# A nanobody against a MIP18 family-like protein

How does a binder grip a surface that mixes acidic side chains, leucines and exposed backbone? Carboxylates and peptide groups are comfortable in water, and covering them is costly unless they receive suitable new partners. That is the problem posed by this site on a bacterial MIP18 family-like domain-containing protein.

Target sequence: MTDPVDSAAVLAALSTVSDPEHGINIVDLGLVYGVDVAPGQVTVRLTLTSPGCPMGNLILGDAEEAVQGVVAPGTVVDLELVWEPPWGPERMSDAAKQHFGWD

The binder is a nanobody (VHH) of 119 residues, with the starting sequence: EVQLVESGGGVVQPGGSLRLSCAASGFTVSDYNMYWYRQAAGIERELIASIRSSGRIRYVDSVKGRFTISRDNSENTMYLQMNSLRAEDTGLYYCAARNWDSPDGRRYWGQGTLVTVSS

This is the structural model for those sequences.
């Protein structure tokens, strides 16, 4: 355990970020496609439920803030909004699917 | 085209104050997440303060209580009020801006303004 931050801590921070349109956190909604932790840098790949969603700046801003709160000072935090593969409801956690009645 | 121009840097004694400005063109400052970074010699550029499009403000611990970020929409300018300056605050200060909903989604950087805290 020589790394002061790992991907689990970043995911826990991201799970505090809600999508205001859907009322559930972005991890359970399946919006987090990847987390890469390297010395002095954390990169998070995120998506949105549709390209037409006007909430991207809010959600990614909230996500950026949450990740900044769990990394060491001076760590570069980079969030990338990605569209491939396109998000679909199958990416939601089982709890999120039950919440929306998707089973 | 998007431009950010910092100003207000200079030489100041420890305990002194400076106010940095980041004048923006090509976008409205309230529509973007805006950031202040600093870079000391030999160190990676670090985020020190941010003001999001929503108005939410965040500071790193080393500047909390001493620095205040703000924006003035009528001047399309972001500010950083720096009080109780210390020698370790010396460095090149950059503003940055990003809106993931904008057509290009890019982060934009200013050229930086130098702050030197020395007796």
């Amino acid at each position: 355990m020589t790394d002061p931050v790992d991907s689990a801590a970043v995911l826990a921070a991201l799970s505090t970020v809600s999508d205001p349109e859907h009322g559930i956190n972005i991890v359970d909604l399946g919006l987090v496609y990847g987390v890469d932790v390297a010395p002095g840098q954390v990169t998070v790949r995120l998506t949105l439920t549709s390209p037409g969603c006007p909430m991207g700046n809010l959600i990614l801003g909230d996500a950026e803030e949450a990740v900044q709160g769990v990394v060491a000072p001076g760590t570069v935090v980079d969030l990338e909004l990605v569209w491939e593969p396109p998000w679909g409801p199958e990416r939601m956690s089982d709890a999120a699917k039950q919440h929306f009645g998707w089973d | 085209e998007v431009q950010l121009v910092e100003s207000g840097g200079g030489v100041v004694q420890p305990g002194g104050s400076l106010r940095l400005s980041c004048a923006a063109s090509g976008f409205t400052v309230s529509d973007y997440n805006m950031y202040w970074y600093r870079q000391a010699a030999g160190i990676e550029r670090e985020l020190i303060a941010s003001i999001r499009s929503s108005g939410r403000i965040r500071y790193v611990d080393s500047v909390k209580g001493r620095f205040t970020i703000s924006r003035d929409n009528s001047e399309n300018t972001m500010y950083l009020q720096m009080n109780s300056l210390r020698a370790e605050d010396t460095g090149l200060y950059y503003c940055a801006a990003r809106n993931w909903d904008s057509p290009d989604g890019r982060r934009y950087w200013g050229q930086g303004t130098l702050v030197t805290v020395s007796s």

All structures here are predictions, and every effect on binding is judged from their computed interface scores, not from measurement. Residues are numbered sequentially along each chain, without an antibody numbering scheme.

On the target, the site comprises a helical stretch from G56 to Q68, a strand carrying D78, L79 and L81, and nearby loops. All substitutions are in the nanobody, and each variant is compared with the parent sequence, meaning the best design so far.

## The CDR loops along the target helix

Binder R56, in CDR2, forms salt bridges with target D62 and E65. What does R56H do? The variant is inferior by the score and is set aside. Its pose is too uncertain to show new contacts, but histidine is shorter than arginine and mostly neutral, so it probably pairs less well with the two acids.

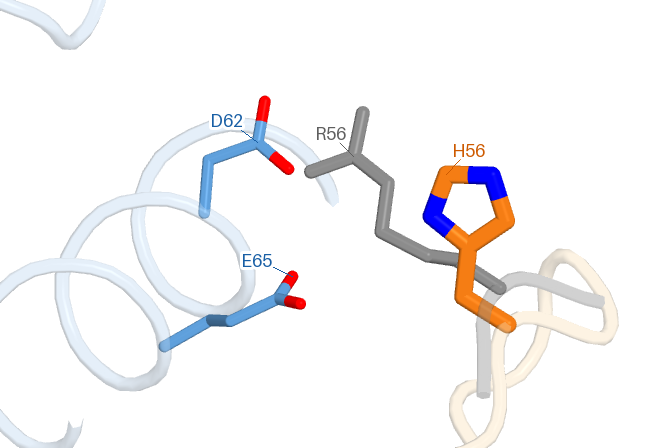
R56H beside target D62 and E65, with the old side chain in gray, the new one in orange and target residues in blue. The close-ups each come from a single predicted structure, whose polar contacts are dashed; the text goes by what most predictions agree on, which may be fewer bonds.

In CDR1, N33 makes a hydrogen bond to target N57. How does N33S, an exchange of one small polar residue for another, compare? It is far inferior by the score, and the nanobody cannot be placed reliably. Serine can form hydrogen bonds, but its hydroxyl may not reach a partner that the longer amide does.

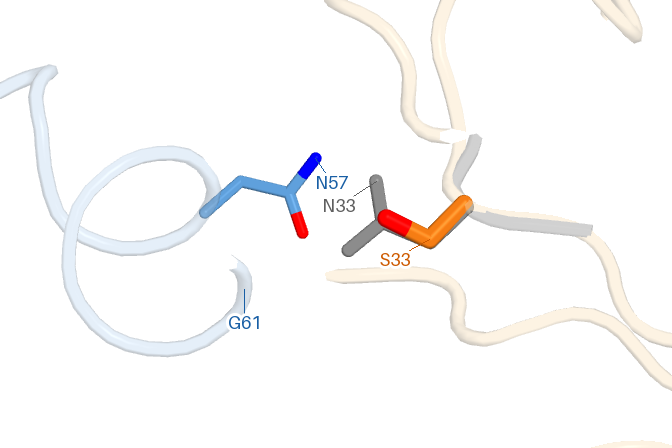
N33S, overlaid on the parent pose, with target N57 and G61.

In CDR3, R98 pairs with target D78 and hydrogen-bonds to the L79 backbone. W100 lies against target N57, L60, E64 and L81, with hydrogen bonds to N57 and L79, while D101 bonds to the backbone of target G56 and N57. What follows from R98S+W100Y+D101T? The score puts it far below the parent sequence, with no dependable pose. All three side chains change in size or charge, which could disturb both helix and strand contacts, but their shares cannot be separated.

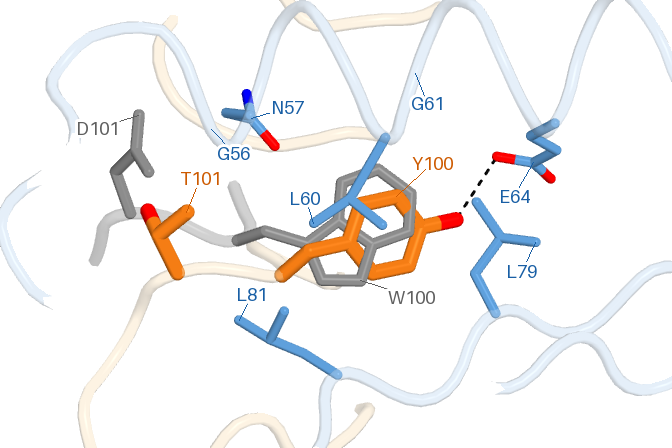
W100Y and D101T among target G56, N57, L60, E64, L79 and L81.

G105, also in CDR3, has no lasting contact with the target. Does G105N make a difference? It does: the variant is superior by the score and becomes the parent sequence. N105 only grazes target L81, and binder E46 now rests against target P73. Replacing glycine may restrict the loop's flexibility, though such light contacts do not establish the cause.

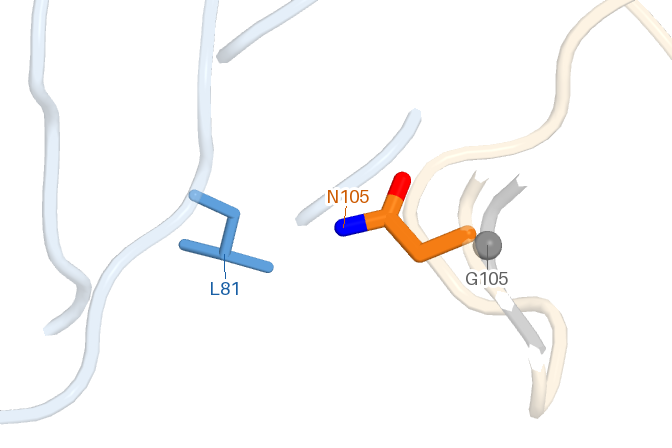
G105N near target L81.

Binder D101 sits against target G56 and N57 and hydrogen-bonds to their backbone. What happens when D101N removes its charge? The score is essentially unchanged, so the parent sequence keeps D101. The amide retains those bonds and adds one to the backbone of target C53. Meanwhile, binder E46 leaves target P73, and W100 loses its contact with target E64 and its bond to L79, so gains and losses may cancel.

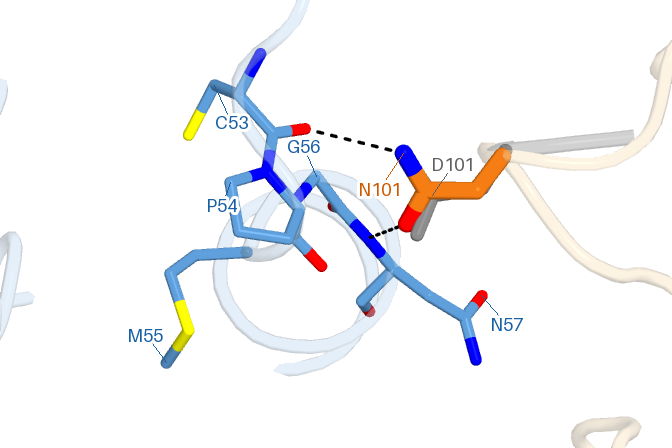
D101N beside the target segment from C53 to N57.

Binder R56 pairs with target D62 and E65, R98 holds target D78 and the L79 backbone, and N99 leans on target N57. How does R56Y+R98V+N99T fare? It proves far inferior by the score, and no trustworthy complex emerges. Removing two positive charges opposite an acidic surface is a plausible cause, although N99T may also contribute.

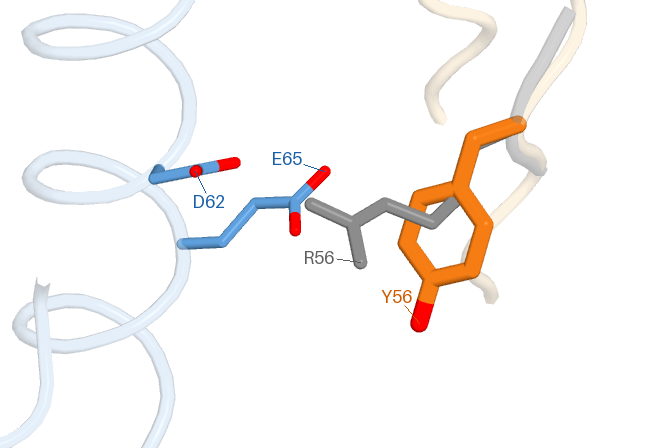
R56Y, overlaid on the parent pose, with target D62 and E65.

Now take N33, bonded to target N57; R58 in CDR2, salt-bridged to target E65; and R98, at target D78 and L79. Where does N33Y+R58K+R98W land? By the score it is much inferior, and its placement is unresolved. Lysine preserves a charge, but the two aromatic rings add bulk where specific polar contacts stand in the parent. They may fit poorly, though no single substitution can be blamed.

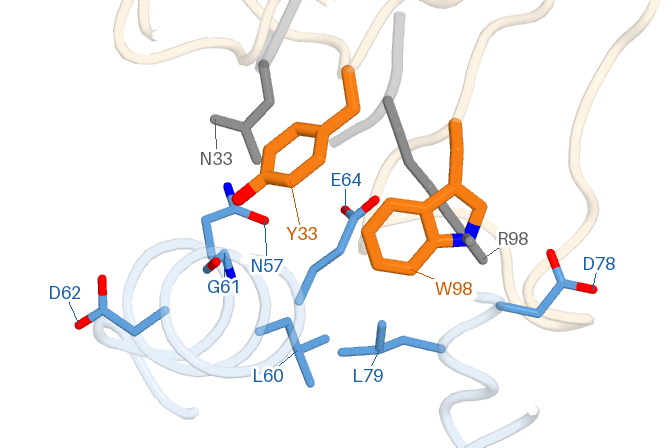
R98W and N33Y with target N57, L60, E64, D78 and L79.

D31 in CDR1 only brushes target N57, S54 in CDR2 has no regular partner, and D101 bonds to the backbone of target G56 and N57. What comes of D31R+S54T+D101N? This variant is superior by the score, and all three substitutions join G105N in the parent sequence.

R31 still only brushes N57, T54 lightly meets target L58, and N101 again adds the bond to the target C53 backbone. Binder E46 loses target P73, and R56 loses its bridge to target D62. Since D101N alone makes little difference, the gain presumably involves one or both of its companions, perhaps in combination with it. A more positive binder could suit this acidic target, but the contacts do not settle the matter.

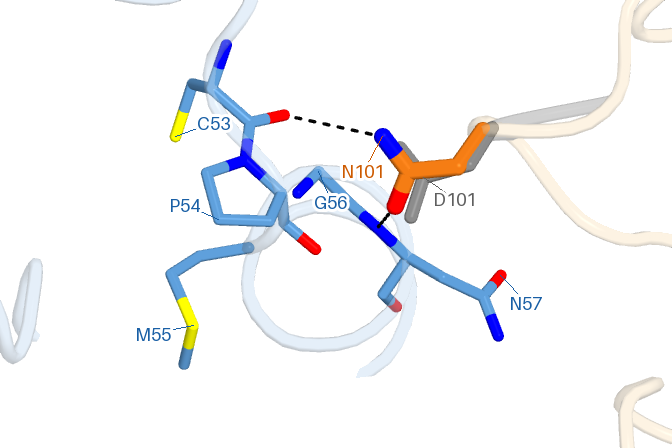
D101N with target C53, P54, M55, G56 and N57.

## The helix acids and the neighboring leucines

R52, in CDR2, lies across target G61, D62 and E65, forms salt bridges with both acids and hydrogen-bonds to the L58 backbone. What is the effect of reversing its charge with R52E? The result is far inferior by the score. There is no reliable pose to inspect, but a carboxylate here would be expected to repel the acids and could not donate the backbone bond.

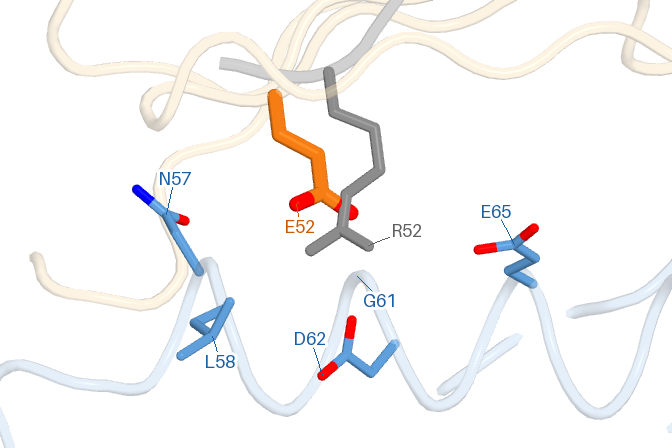
R52E facing target L58, G61, D62 and E65.

Binder S53 in CDR2 hydrogen-bonds to target N57, R58 pairs with target E65, and W100 rests on target L60, E64 and L79. How does S53I+R58N+W100Y compare? It is inferior by a wide margin in the score, with an uncertain binding position. A hydroxyl, a positive charge and an indole ring disappear together, and any of those losses might matter.

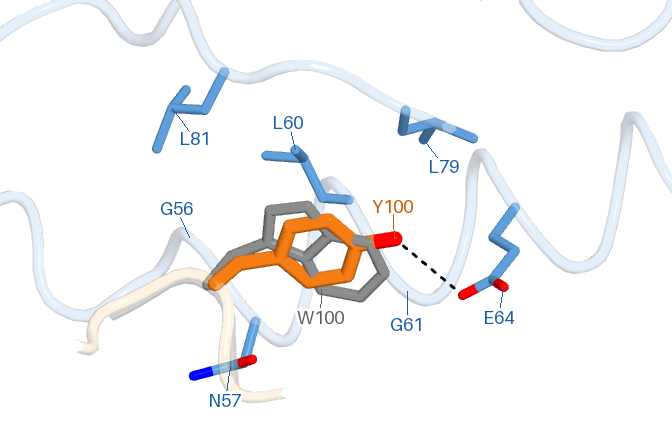
W100Y among target N57, L60, E64, L79 and L81.

S102 in CDR3 makes no consistent contact with the target. What does an extra positive charge, S102R, bring? The variant is about level by the score and is not carried forward. R102 finds no stable partner either, and W100 loses its bond to the target L79 backbone. Positive charge alone, it seems, is not rewarded at every position.

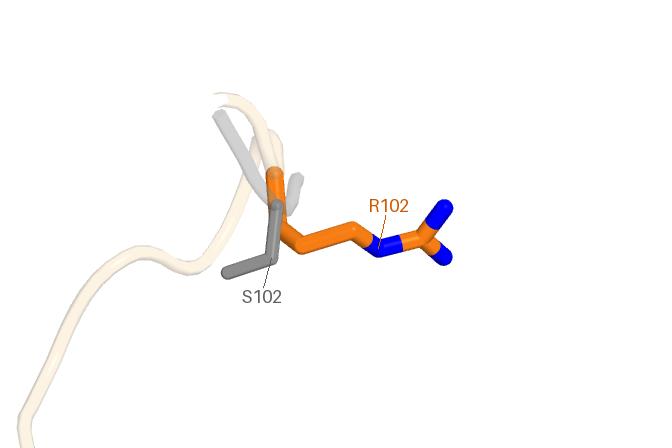
S102R, with no target residue near enough to be drawn.

Return to R52, with its bridges to target D62 and E65 and its bond to the L58 backbone. What if R52L makes it hydrophobic? The score rates this variant far inferior. L52 touches target L58 and G61 but replaces none of the polar interactions. Binder R56 also loses its bridge to E65, Y35 no longer leans on target E64, and the contacts of R31 and N33 with target N57 rearrange. Nonpolar contact apparently cannot make up for leaving the acids unpaired.

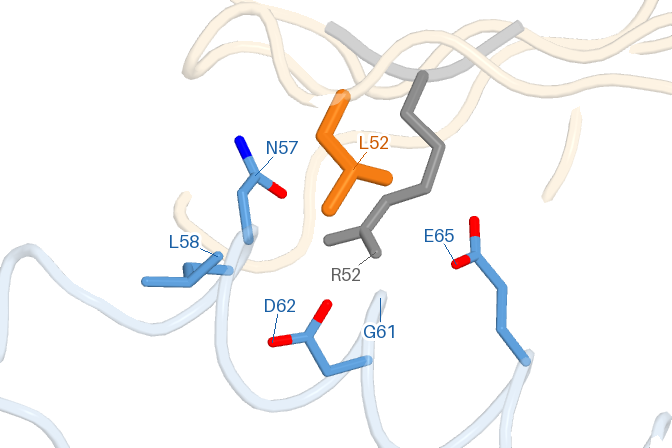
R52L with target N57, L58, G61, D62 and E65.

Binder W100 spans helix and strand, touching target L60, E64 and L79. It hydrogen-bonds to the L79 backbone and, through its own backbone, to target N57. How does W100N perform? It is far inferior by the score, and the prediction settles on no clear pose. Asparagine can still donate a hydrogen bond, so the likelier loss is the reach and broad surface of the indole.

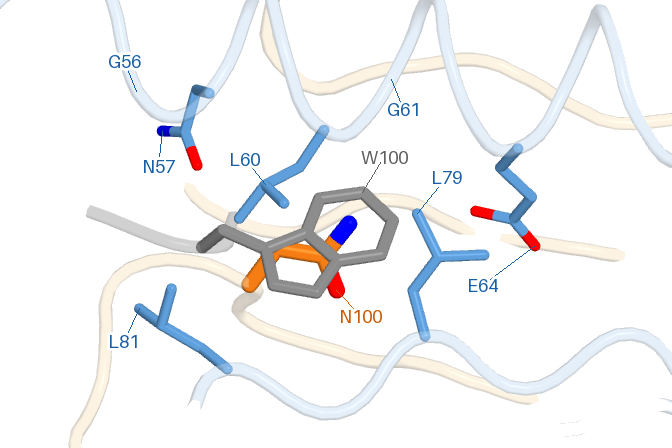
W100N with target N57, L60, E64, L79 and L81.

Consider W100 again, against target L60, E64 and L79, together with S53, bonded to target N57, and I57, a CDR2 residue without a steady partner. What does S53T+I57T+W100F yield? By the score, a far inferior variant, whose contacts cannot be read with confidence. Phenylalanine is aromatic but smaller than tryptophan and lacks its ring NH. That may matter, though the two threonines prevent a firm attribution.

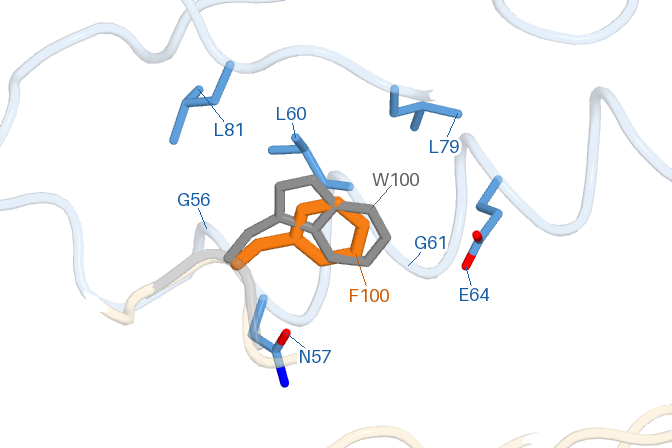
W100F among target N57, L60, E64, L79 and L81.

R52G removes the side chain that meets target L58, G61, D62 and E65. How does the interface respond? The variant is far inferior to the parent sequence by the score. G52 keeps no stable contact, R56 loses target E65, and R98 loses target D78 and L79. New contacts appear from binder S50 to target E65, N33 to the N57 backbone and E46 to P73, but evidently do not compensate. Taken together, glutamate, leucine and glycine suggest that position 52 needs a long, positively charged hydrogen-bond donor.

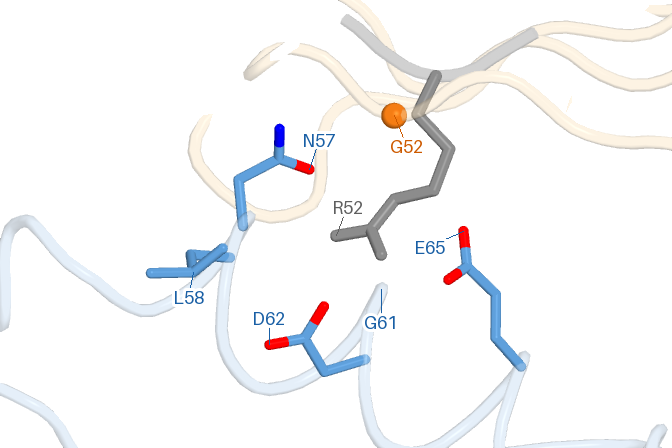
R52G opposite target L58, G61, D62 and E65.

## The target strand and the rim of the site

Binder R98 reaches the strand through a salt bridge to target D78 and a hydrogen bond to the L79 backbone. What does R98Y do on its own? It comes out far inferior by the score, without a credible pose. Tyrosine offers a hydroxyl but no positive charge, so it probably cannot fill both of arginine's roles.

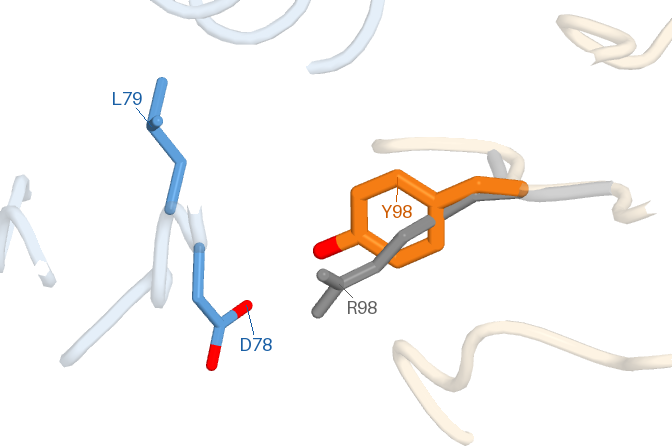
R98Y, overlaid on the parent pose, with target D78 and L79.

Binder N101 hydrogen-bonds to the backbone of target C53, G56 and N57. How does a large nonpolar ring, N101F, suit that spot? The score marks it as far inferior. F101 does make contact, with target L48, G56, N57 and L81, but the backbone bonds vanish, as does the bond from binder N33 to N57. Since aspartate and asparagine perform alike here, the position appears to favor a compact polar group over added nonpolar surface.

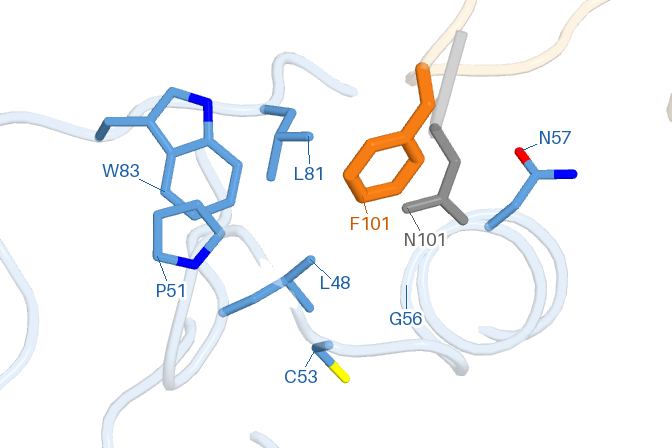
N101F among target L48, P51, C53, G56, N57, L81 and W83.

Binder S53 bonds to target N57, N99 rests against the same residue, and R107 in CDR3 forms a salt bridge with target E64. What about S53Y+N99S+R107K? This combination is much inferior by the score, and its docking position is in doubt. Tyrosine might crowd N57, serine might lose touch with it, and lysine might meet E64 less well. The variant cannot distinguish these possibilities.

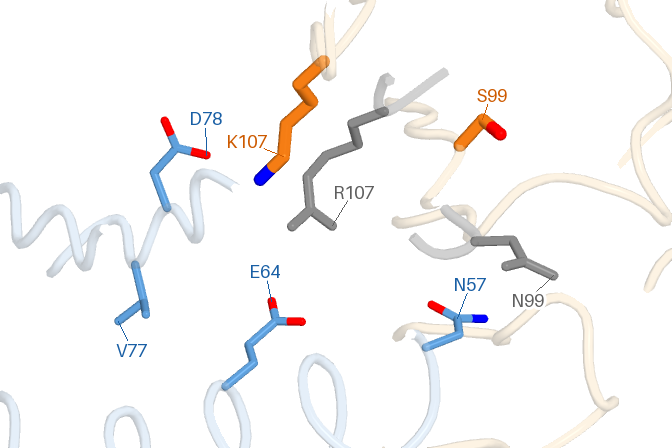
R107K and N99S with target N57, E64, V77 and D78.

V29 in CDR1 has no persistent target contact. Does the extra carbon of V29I matter? The two sequences are comparable by the score, and valine stays. I29 does not engage the target either, as might be expected of a conservative substitution outside the contact surface.

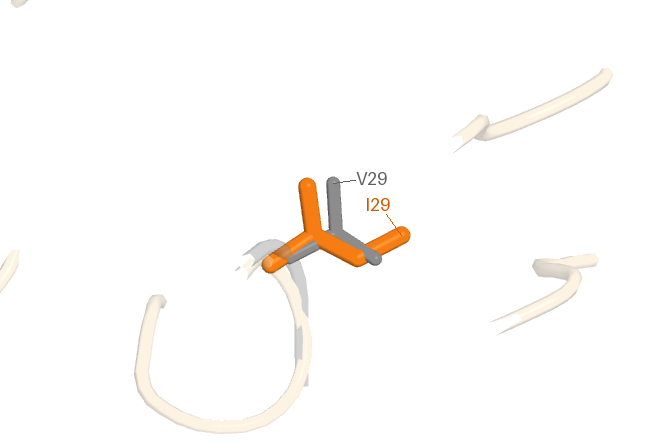
V29I, with no target residue within drawing distance.

## The interface as a whole

The best design is the starting nanobody with D31R+S54T+D101N+G105N. It is far superior to the start by the score, and its interface is predicted with moderate confidence.

Final sequence: EVQLVESGGGVVQPGGSLRLSCAASGFTVSRYNMYWYRQAAGIERELIASIRSTGRIRYVDSVKGRFTISRDNSENTMYLQMNSLRAEDTGLYYCAARNWNSPDNRRYWGQGTLVTVSS

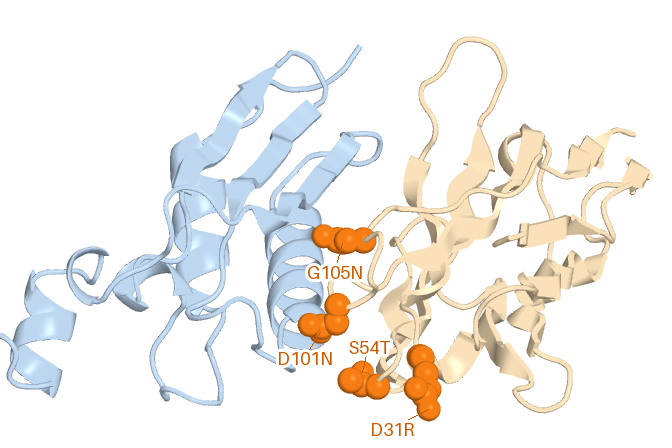
The whole final complex, with the target in pale blue, the binder in pale orange and the side chains that differ from the start as orange spheres.

What, then, does this target want from a binder? The predictions favor arginines placed directly opposite its acids: binder R52 at target D62 and E65, R56 and R58 at E65, R107 at E64, and R98 at D78. Single substitutions support this at positions 52, 56 and 98, whereas 58 and 107 change only alongside others. R52 and R98 also hydrogen-bond to target backbone, which may help explain why replacing them costs so much.

Between helix and strand, the predictions favor the large ring of W100, while binder Y35 and L47 add contacts with target E64 and Q68. Around target N57 and the adjacent backbone, they favor compact polar side chains: N33, asparagine or aspartate at 101 and, less certainly, S53 and N99. At the rim, N105 and the combination of R31 and T54 with N101 improve predicted binding, for reasons the contacts leave open.

The changes to avoid, on these predictions, are removing or reversing a paired positive charge, shrinking the tryptophan, shortening N33 and trading backbone hydrogen bonds for hydrophobic bulk.